Redesigning a nanobody against a bacterial DUF3303 protein

The starting design is a 120-residue nanobody with no dependable modelled position on its target, a bacterial DUF3303 domain-containing protein. Every structure and binding outcome here is computed, not measured.

Target sequence: MRMLLKVQMEVEAANRAIKDGSLPKIIQRFTEAAKPEGVWFTALGGKRTMVAVFDLASTAQIPPLAEPFFTELNASFEINPAMDAADLQAGLSKL

Starting nanobody: DVQLVESGGGLVQAGGSLRLSCAASGFTIKSSYVYWGRQAPGKGREWVSGIIFKIDLIAYASSVKGRFTISRDNAKNTLYLQMNNLKPEDTALYYCAKYDSDDGDDDDYWGQGTQVTVSS

This is the structural model for those sequences.
């Protein structure tokens, strides 16, 4: 199932992870596990934010995907099903 | 076998430049996180710069930003560090490392290192 992920990193935790080089490791771990179709970096609510789109094969994947962000970046981890245009159109056609 | 072999270190005057190379074998840098670290005498290891090759994310430690440039040659499976405007505080053993996250194992693979000495 295609998912939209938004990770907002706590400011001080992200600052430390950039300084000590752990932020790239956390991002690499995520990209290897989730194999996202896209990753973007932005600022939302004044916090460094990673946005990703990936295929979730099982909800059992959510805890191991989220844990490094929670424990190392004190981050929020927001995940939602996402529709592309074809999915949306197929859904609308059933109305 | 994963191997990382650094070269290009030496003695240089302050304000000078060096280019370090890290030749990788046993894995493809194109699909990995490979980074430079350094260890000054009597101090712990310090992360310097790294590339997440899959998404082309490059990062630098604040102490080297604007002076050091990380780069790669995928055909040669080699990582580089161009070090400009070197300072005595840059004196350290420089090493490259591969982050190992394939099965949740946190042990990185390390090279032997190359010594950089910056005289004032």
């Amino acid at each position: 199932m295609r998912m939209l992920l938004k990770v907002q990193m706590e400011v001080e935790a992200a600052n430390r992870a950039i300084k000590d080089g752990s932020l790239p490791k956390i991002i690499q771990r995520f990209t290897e596990a989730a194999k996202p179709e896209g990753v973007w970096f932005t600022a939302l609510g004044g916090k460094r934010t990673m946005v990703a789109v990936f295929d979730l094969a099982s909800t059992a994947q959510i805890p191991p995907l989220a844990e490094p962000f929670f424990t190392e970046l004190n981050a929020s981890f927001e995940i939602n099903p996402a529709m592309d245009a074809a999915d949306l159109q197929a859904g609308l056609s059933k109305l | 076998d994963v191997q990382l072999v650094e070269s290009g270190g030496g003695l240089v005057q302050a304000g000078g430049s060096l280019r370090l190379s890290c030749a990788a074998s046993g894995f493809t840098i194109k699909s990995s996180y490979v980074y430079w670290g350094r260890q000054a005498p009597g101090k712990g290891r310090e992360w310097v710069s790294g590339i997440i090759f899959k998404i082309d994310l490059i990062a630098y430690a604040s102490s080297v930003k604007g002076r050091f440039t990380i780069s790669r040659d995928n055909a040669k499976n080699t990582l580089y560090l161009q070090m400009n405007n070197l300072k005595p505080e840059d004196t350290a053993l420089y090493y490259c490392a591969k982050y190992d996250s394939d099965d949740g194992d946190d042990d990185d693979y390390w090279g032997q290192g190359t010594q950089v000495t910056v005289s004032s």

Residues are numbered sequentially along each chain, not by an antibody scheme. All substitutions are in the binder's recognition loops, CDR1, CDR2 and CDR3. Each mutant is built from the best design so far and compared with it.

1. Problem: Does the Y99W mutant have less predicted affinity than the starting design? Solution: Yes, it has less. Tryptophan puts a larger ring in CDR3 and removes tyrosine's hydroxyl. Neither version settles reliably on the target, so contacts cannot explain the decline. Tyr99 stays.

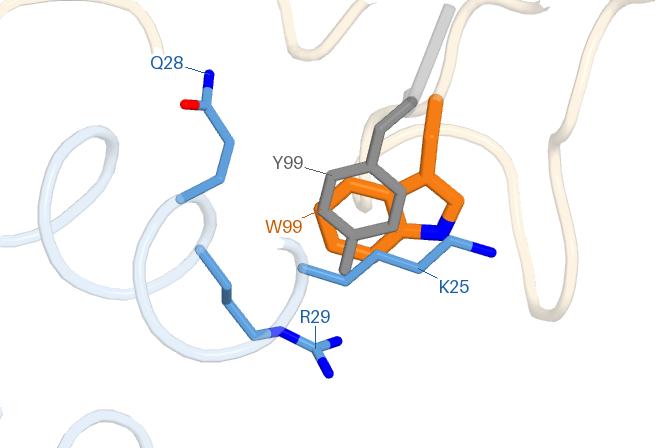
Y99W, with the old side chain in gray, the new one in orange, and target Lys25, Gln28 and Arg29 in blue. In every panel, a dashed line is a polar contact in that particular model; the text follows the consensus of the predictions, so the two can differ.

2. Problem: If the Y35L mutant were made, would it be expected to lose grip? Solution: Yes, its predicted grip loosens. Leucine replaces an aromatic CDR1 side chain with a shorter, branched one. The binder's placement remains too uncertain to suggest a cause, and Tyr35 is kept.

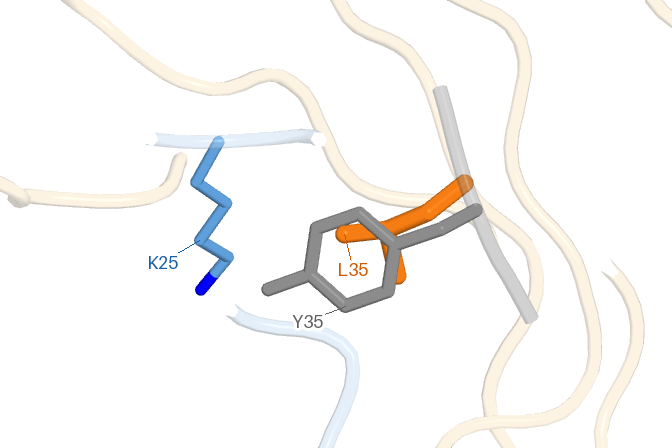
Y35L beside target Lys25.

3. Problem: Is the nanobody predicted to bind better with Y33F? Solution: No, worse. Only the hydroxyl of this CDR1 tyrosine is removed, which hints that the group is useful, although there is still no trustworthy pose to show how. Tyr33 stays.

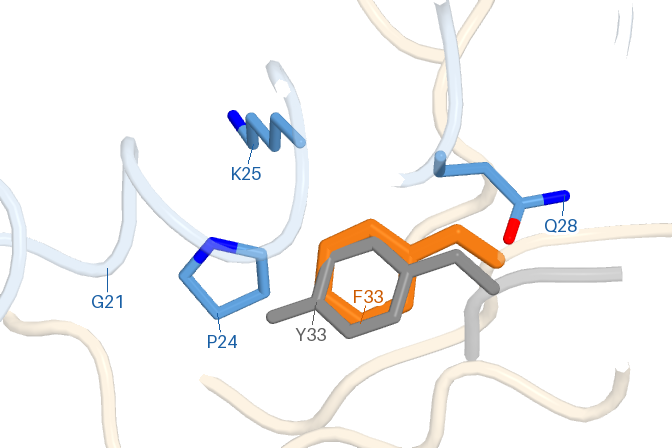
Y33F with target Gly21, Pro24, Lys25 and Gln28.

4. Problem: Does F53V give the target a stronger predicted partner? Solution: Yes, a stronger one, and Val53 is carried forward. The binder now adopts a defined pose, yet this CDR2 valine makes no consistent contact with the target. Removing the bulky ring may let neighbouring residues settle, but that is an inference.

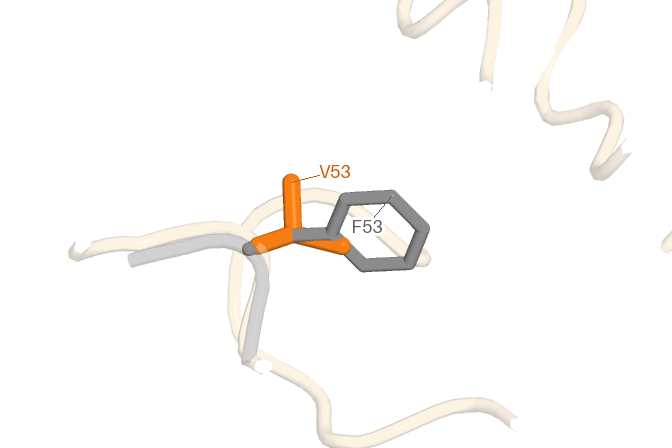
F53V, with no target residue near enough to draw.

5. Problem: What would you anticipate from S32Y/I52N/L57F? Solution: A large decline in predicted binding. Beforehand, CDR1's Ser32 grazes target Gln28. In CDR2, Ile52 rests against target Pro24, Ile27 and Gln28 on a helix, and Leu57 against target Phe41 on a strand. The mutant loses its defined pose and is dropped. Polar asparagine may suit that largely nonpolar patch poorly, or the new rings may crowd it; the effects cannot be separated.

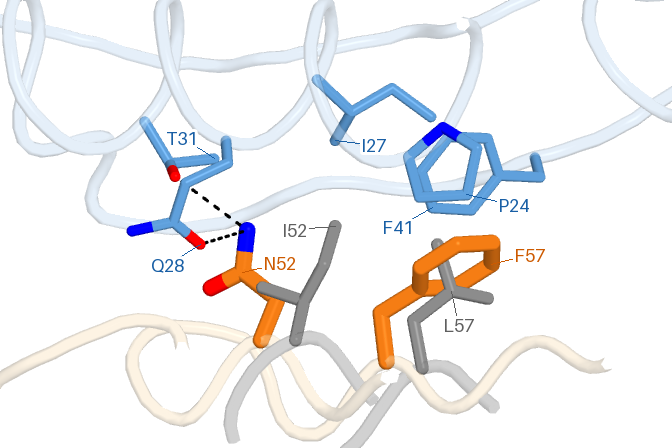
I52N/L57F with target Pro24, Ile27, Gln28, Thr31 and Phe41.

6. Problem: Does Y33W/I52L/S101I retain less predicted affinity than the best design so far? Solution: Yes, far less, and it is discarded. Binder Tyr33 had lain across target Pro24, Lys25 and Gln28, next to Ile52, while CDR3's Ser101 hydrogen-bonded to target Glu32. No reliable pose survives. Isoleucine cannot form that side-chain bond, and the other substitutions reshape the packing against the helix, so any of them could contribute.

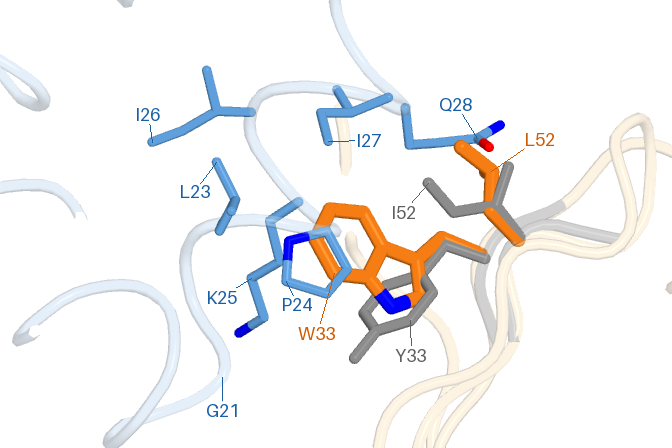
Y33W/I52L laid onto the earlier design's pose, with target residues including Pro24, Lys25, Ile27 and Gln28.

7. Problem: Would the Y99D mutant lose grip on the target? Solution: Yes, its modelled grip loosens. Binder Tyr99 lies against target Lys25 and Gln28. Aspartate keeps the Lys25 contact and forms a salt bridge with target Arg29, but lets go of Gln28. The charge pair apparently fails to repay the loss of the ring's broad surface. Tyr99 stays.

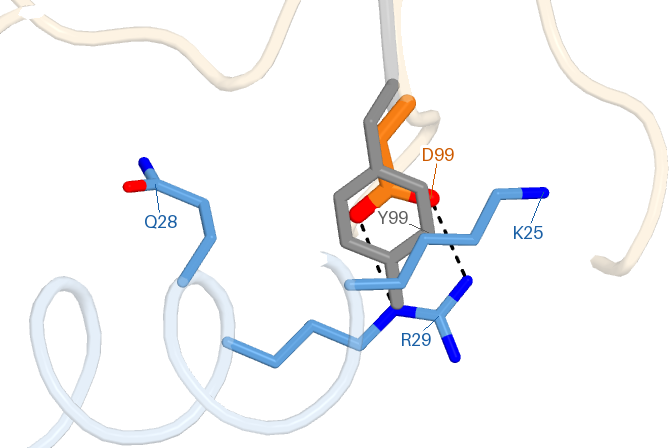
Y99D with target Lys25, Gln28 and Arg29.

8. Problem: Is predicted binding better with I52V? Solution: Yes, better, and Val52 joins Val53 in the best design so far. Valine, one carbon smaller, keeps target Pro24 and Gln28 but no longer reaches Ile27. Elsewhere, binder Tyr33 gains a backbone hydrogen bond with target Gln28, and binder Tyr99 a hydrogen bond to target Arg29. A smaller side chain that remains nonpolar may let the other loops seat better.

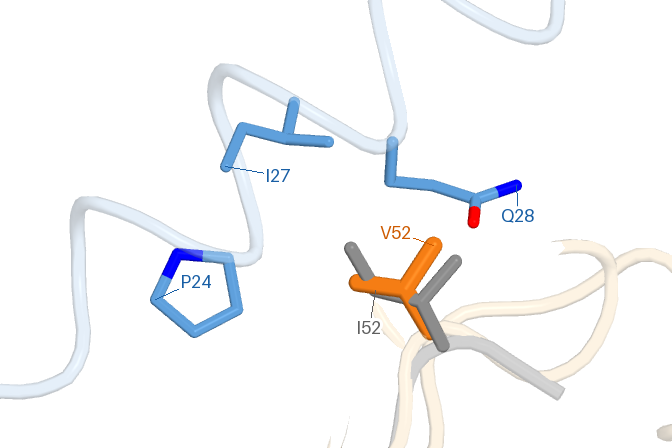
I52V with target Pro24, Ile27 and Gln28.

9. Problem: Does S31D/S101A/D108N make a stronger partner than the best design so far? Solution: No, it is predicted to be far weaker and is dropped. CDR1's position 31 keeps its backbone hydrogen bond with target Gln28. In CDR3, Ala101 leans on target Arg29 instead of bonding to Glu32, and neutral Asn108 loses the salt bridge that Asp108 made with target Lys25. These polar losses are plausible causes, though neither is isolated here.

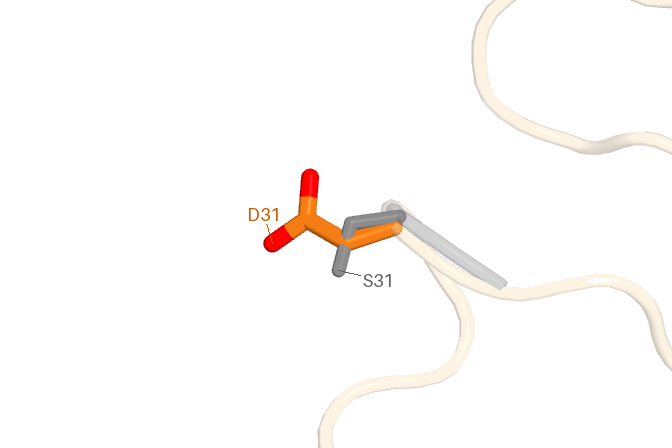
S31D, with no target residue close enough to show.

10. Problem: What outcome would you expect from Y33T? Solution: A steep fall in predicted binding. Binder Tyr33 covers target Pro24, Lys25 and Gln28 and has its backbone bond with Gln28. With threonine, the whole pose becomes uncertain. A short side chain probably cannot replace a ring lying along the helix, and tyrosine is kept.

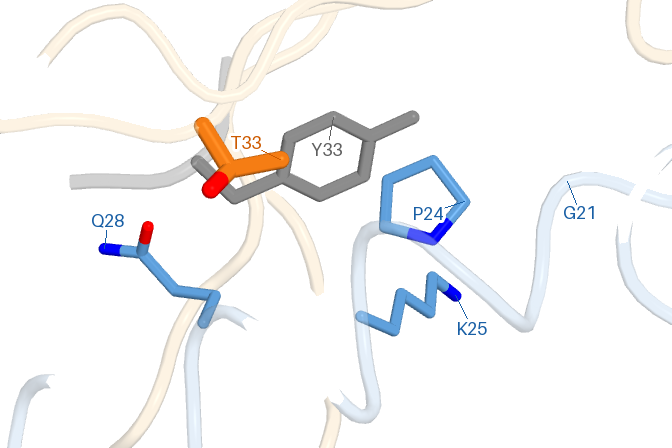
Y33T with target Gly21, Pro24, Lys25 and Gln28.

11. Problem: Does the S32K mutant retain less computed affinity? Solution: Yes, less, so Ser32 stays. The serine only brushes target Gln28, and lysine merely brushes Gln28 and Glu32, forming no salt bridge despite its positive charge. Binder Asp106 does gain one with target Arg29, so the contacts leave this decline unexplained.

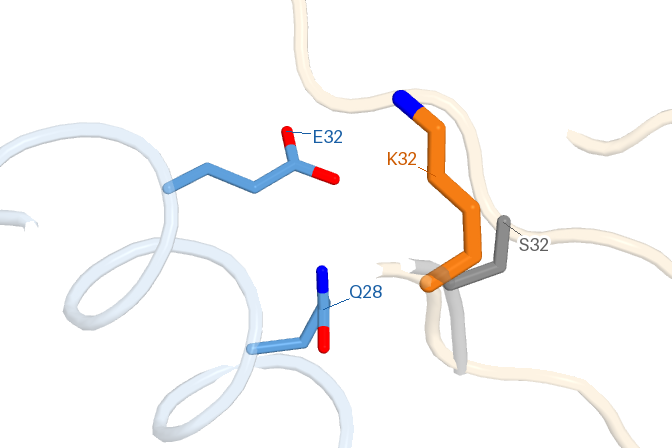
S32K with target Gln28 and Glu32.

12. Problem: If Y35Q were made, would the binder's hold slacken? Solution: Yes, it is predicted to loosen. Binder Tyr35 sits against target Lys25, whereas glutamine hardly reaches it. Lysine has a long hydrocarbon stem, which a flat ring probably covers better than a flexible amide. Leucine also fell short here, and Tyr35 remains.

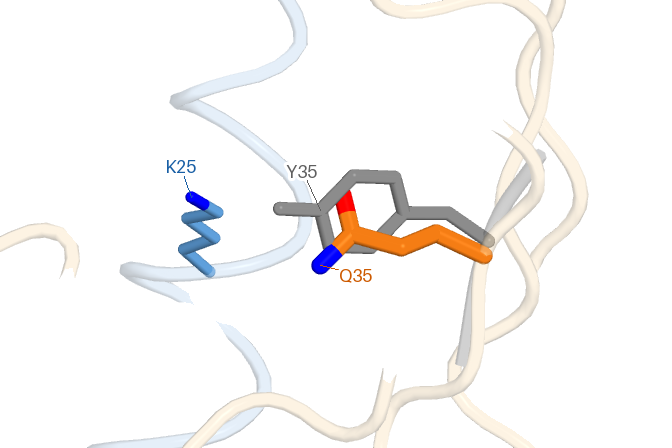
Y35Q beside target Lys25.

13. Problem: Does the nanobody bind better in the model with Y33S? Solution: No, far worse. The ring that spanned target Pro24, Lys25 and Gln28 is gone, along with any dependable pose. Serine and threonine offer a hydroxyl without a ring, and phenylalanine a ring without a hydroxyl. The position appears to need both, and Tyr33 stays.

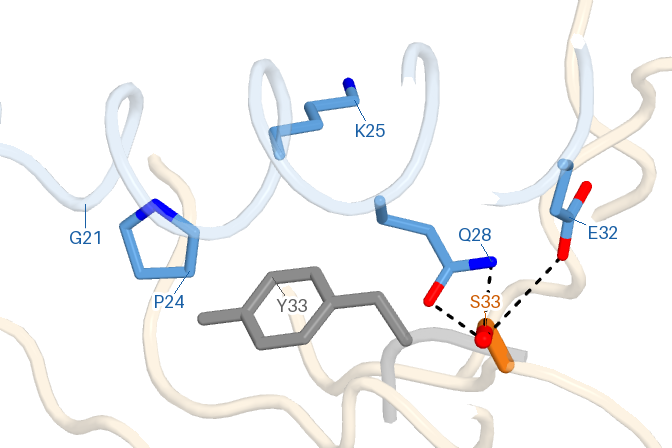
Y33S with target Gly21, Pro24, Lys25, Gln28 and Glu32.

14. Problem: Would S31I give the target a stronger partner? Solution: No, a roughly equivalent one by prediction, so Ser31 stays. The hydrogen bond with target Gln28 persists, probably because it uses the backbone and depends little on the side chain. Binder Tyr99 loses its bond to target Arg29 with little apparent net cost.

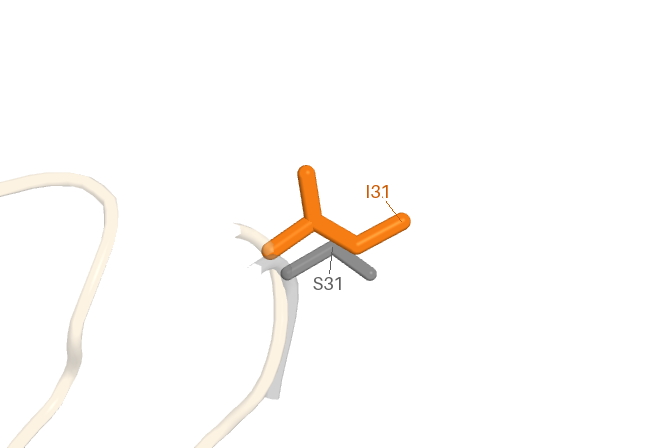
S31I, with no target residue within drawing range.

15. Problem: What would you anticipate from S32T/I55L/Y99W? Solution: A predicted decline, and the mutant is set aside. Binder Thr32 still skims target Gln28, and CDR2's Leu55 meets target Val39 and Phe41 as isoleucine did. Binder Trp99 keeps target Lys25 and Gln28 but trades the Arg29 hydrogen bond for packing. Meanwhile, binder Tyr33 loses its backbone bond with Gln28, and Tyr35 its packing against Lys25. The larger ring may displace its neighbours, though the other substitutions could share the blame.

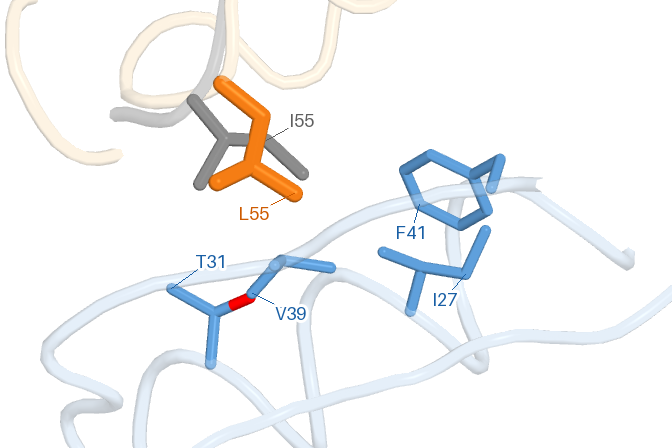
I55L with target Ile27, Thr31, Val39 and Phe41.

16. Problem: Does S101R leave less predicted affinity than the best design so far? Solution: Yes, less. Binder Ser101 hydrogen-bonds to target Glu32. Arginine could in principle pair with that acid, but instead lies against target Arg29, bringing positive charges together. Repulsion and the lost bond probably both count against it. Ser101 is kept.

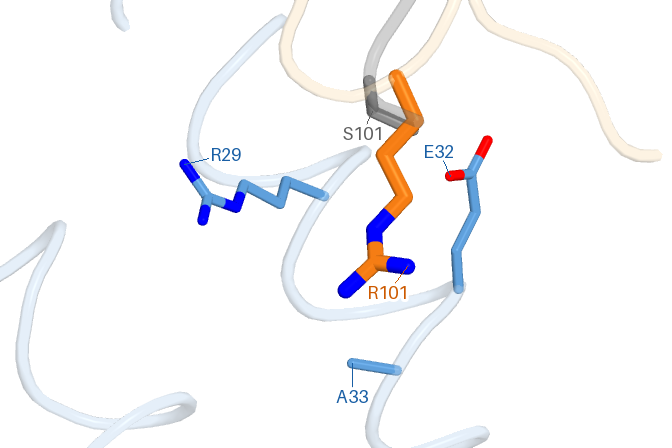
S101R with target Arg29, Glu32 and Ala33.

17. Problem: Would the S31N/K54A/D103G mutant lose grip? Solution: No, its predicted grip tightens, and all three substitutions are carried forward. Binder Asn31 preserves the backbone bond with target Gln28. Positions 54 in CDR2 and 103 in CDR3 have no lasting target contact before or after. Trimming these charged side chains might alter loop shape or electrostatics, but the contacts do not explain the gain, and no single substitution can claim it.

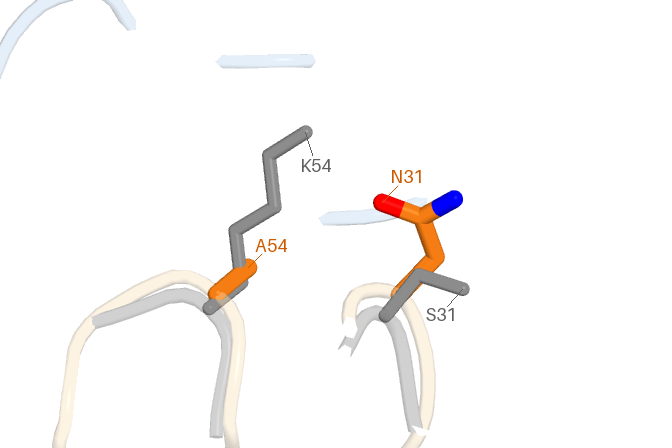
S31N/K54A, with no target residue near enough to draw.

18. Problem: Is the target predicted to be bound better with I55S? Solution: No, far worse. Binder Ile55 nestles against target Thr31 on the helix and Val39 and Phe41 on the strand. Serine makes only glancing contact with target Ile27, Val39 and Phe41. It is probably too small and polar to cover this hydrophobic patch, and Ile55 stays.

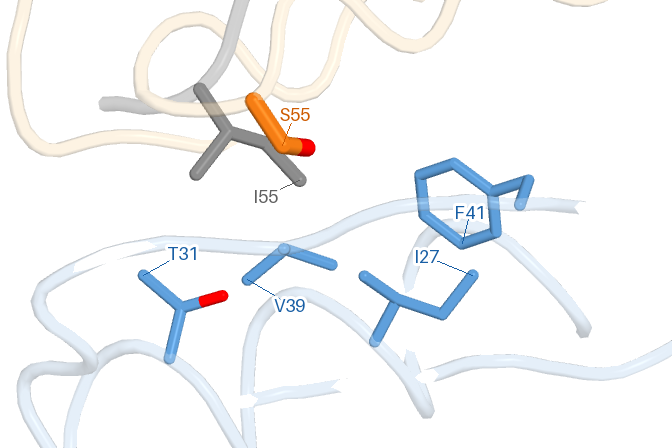
I55S with target Ile27, Thr31, Val39 and Phe41.

The best design overall is mutant 17, which carries S31N/I52V/F53V/K54A/D103G relative to the start. Its predicted binding is far better than the starting design's, though confidence in the modelled interface is only moderate.

Final sequence: DVQLVESGGGLVQAGGSLRLSCAASGFTIKNSYVYWGRQAPGKGREWVSGIVVAIDLIAYASSVKGRFTISRDNAKNTLYLQMNNLKPEDTALYYCAKYDSDGGDDDDYWGQGTQVTVSS

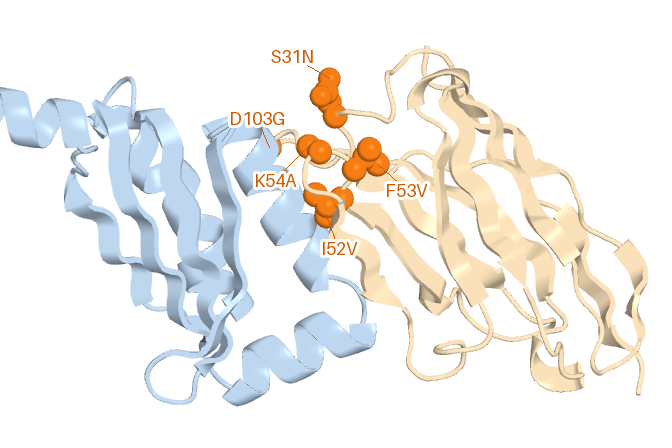
The final complex, with the target in pale blue, the binder in pale orange, and side chains that differ from the start as orange spheres.

What does this target want from a binder? The predictions favor aromatic cover for the helical face formed by target Pro24, Lys25 and Gln28. Binder Tyr33, Tyr35 and Tyr99 supply it, and every mutant that replaces one fares worse. Polar links surround that packing: backbone hydrogen bonds from binder positions 31 and 33 to target Gln28, the small hydroxyl of Ser101 for target Glu32, and the negative charge of Asp108 for target Lys25. The binder's framework Trp47 extends the interface to target Asp20 and Gly21.

In CDR2, the predictions favor branched, nonpolar side chains: a compact Val52 against target Pro24 and Gln28, Ile55 against Thr31, Val39 and Phe41, and Leu57 against Ile27 and Phe41. They also prefer valine to phenylalanine at binder position 53, even though the valine makes no steady contact.

They argue against small polar residues at binder positions 33 and 55, tryptophan at 99, and positive charge at 32 or 101, the latter beside target Arg29. They also favor keeping a well-seated tyrosine over trading it for a salt bridge.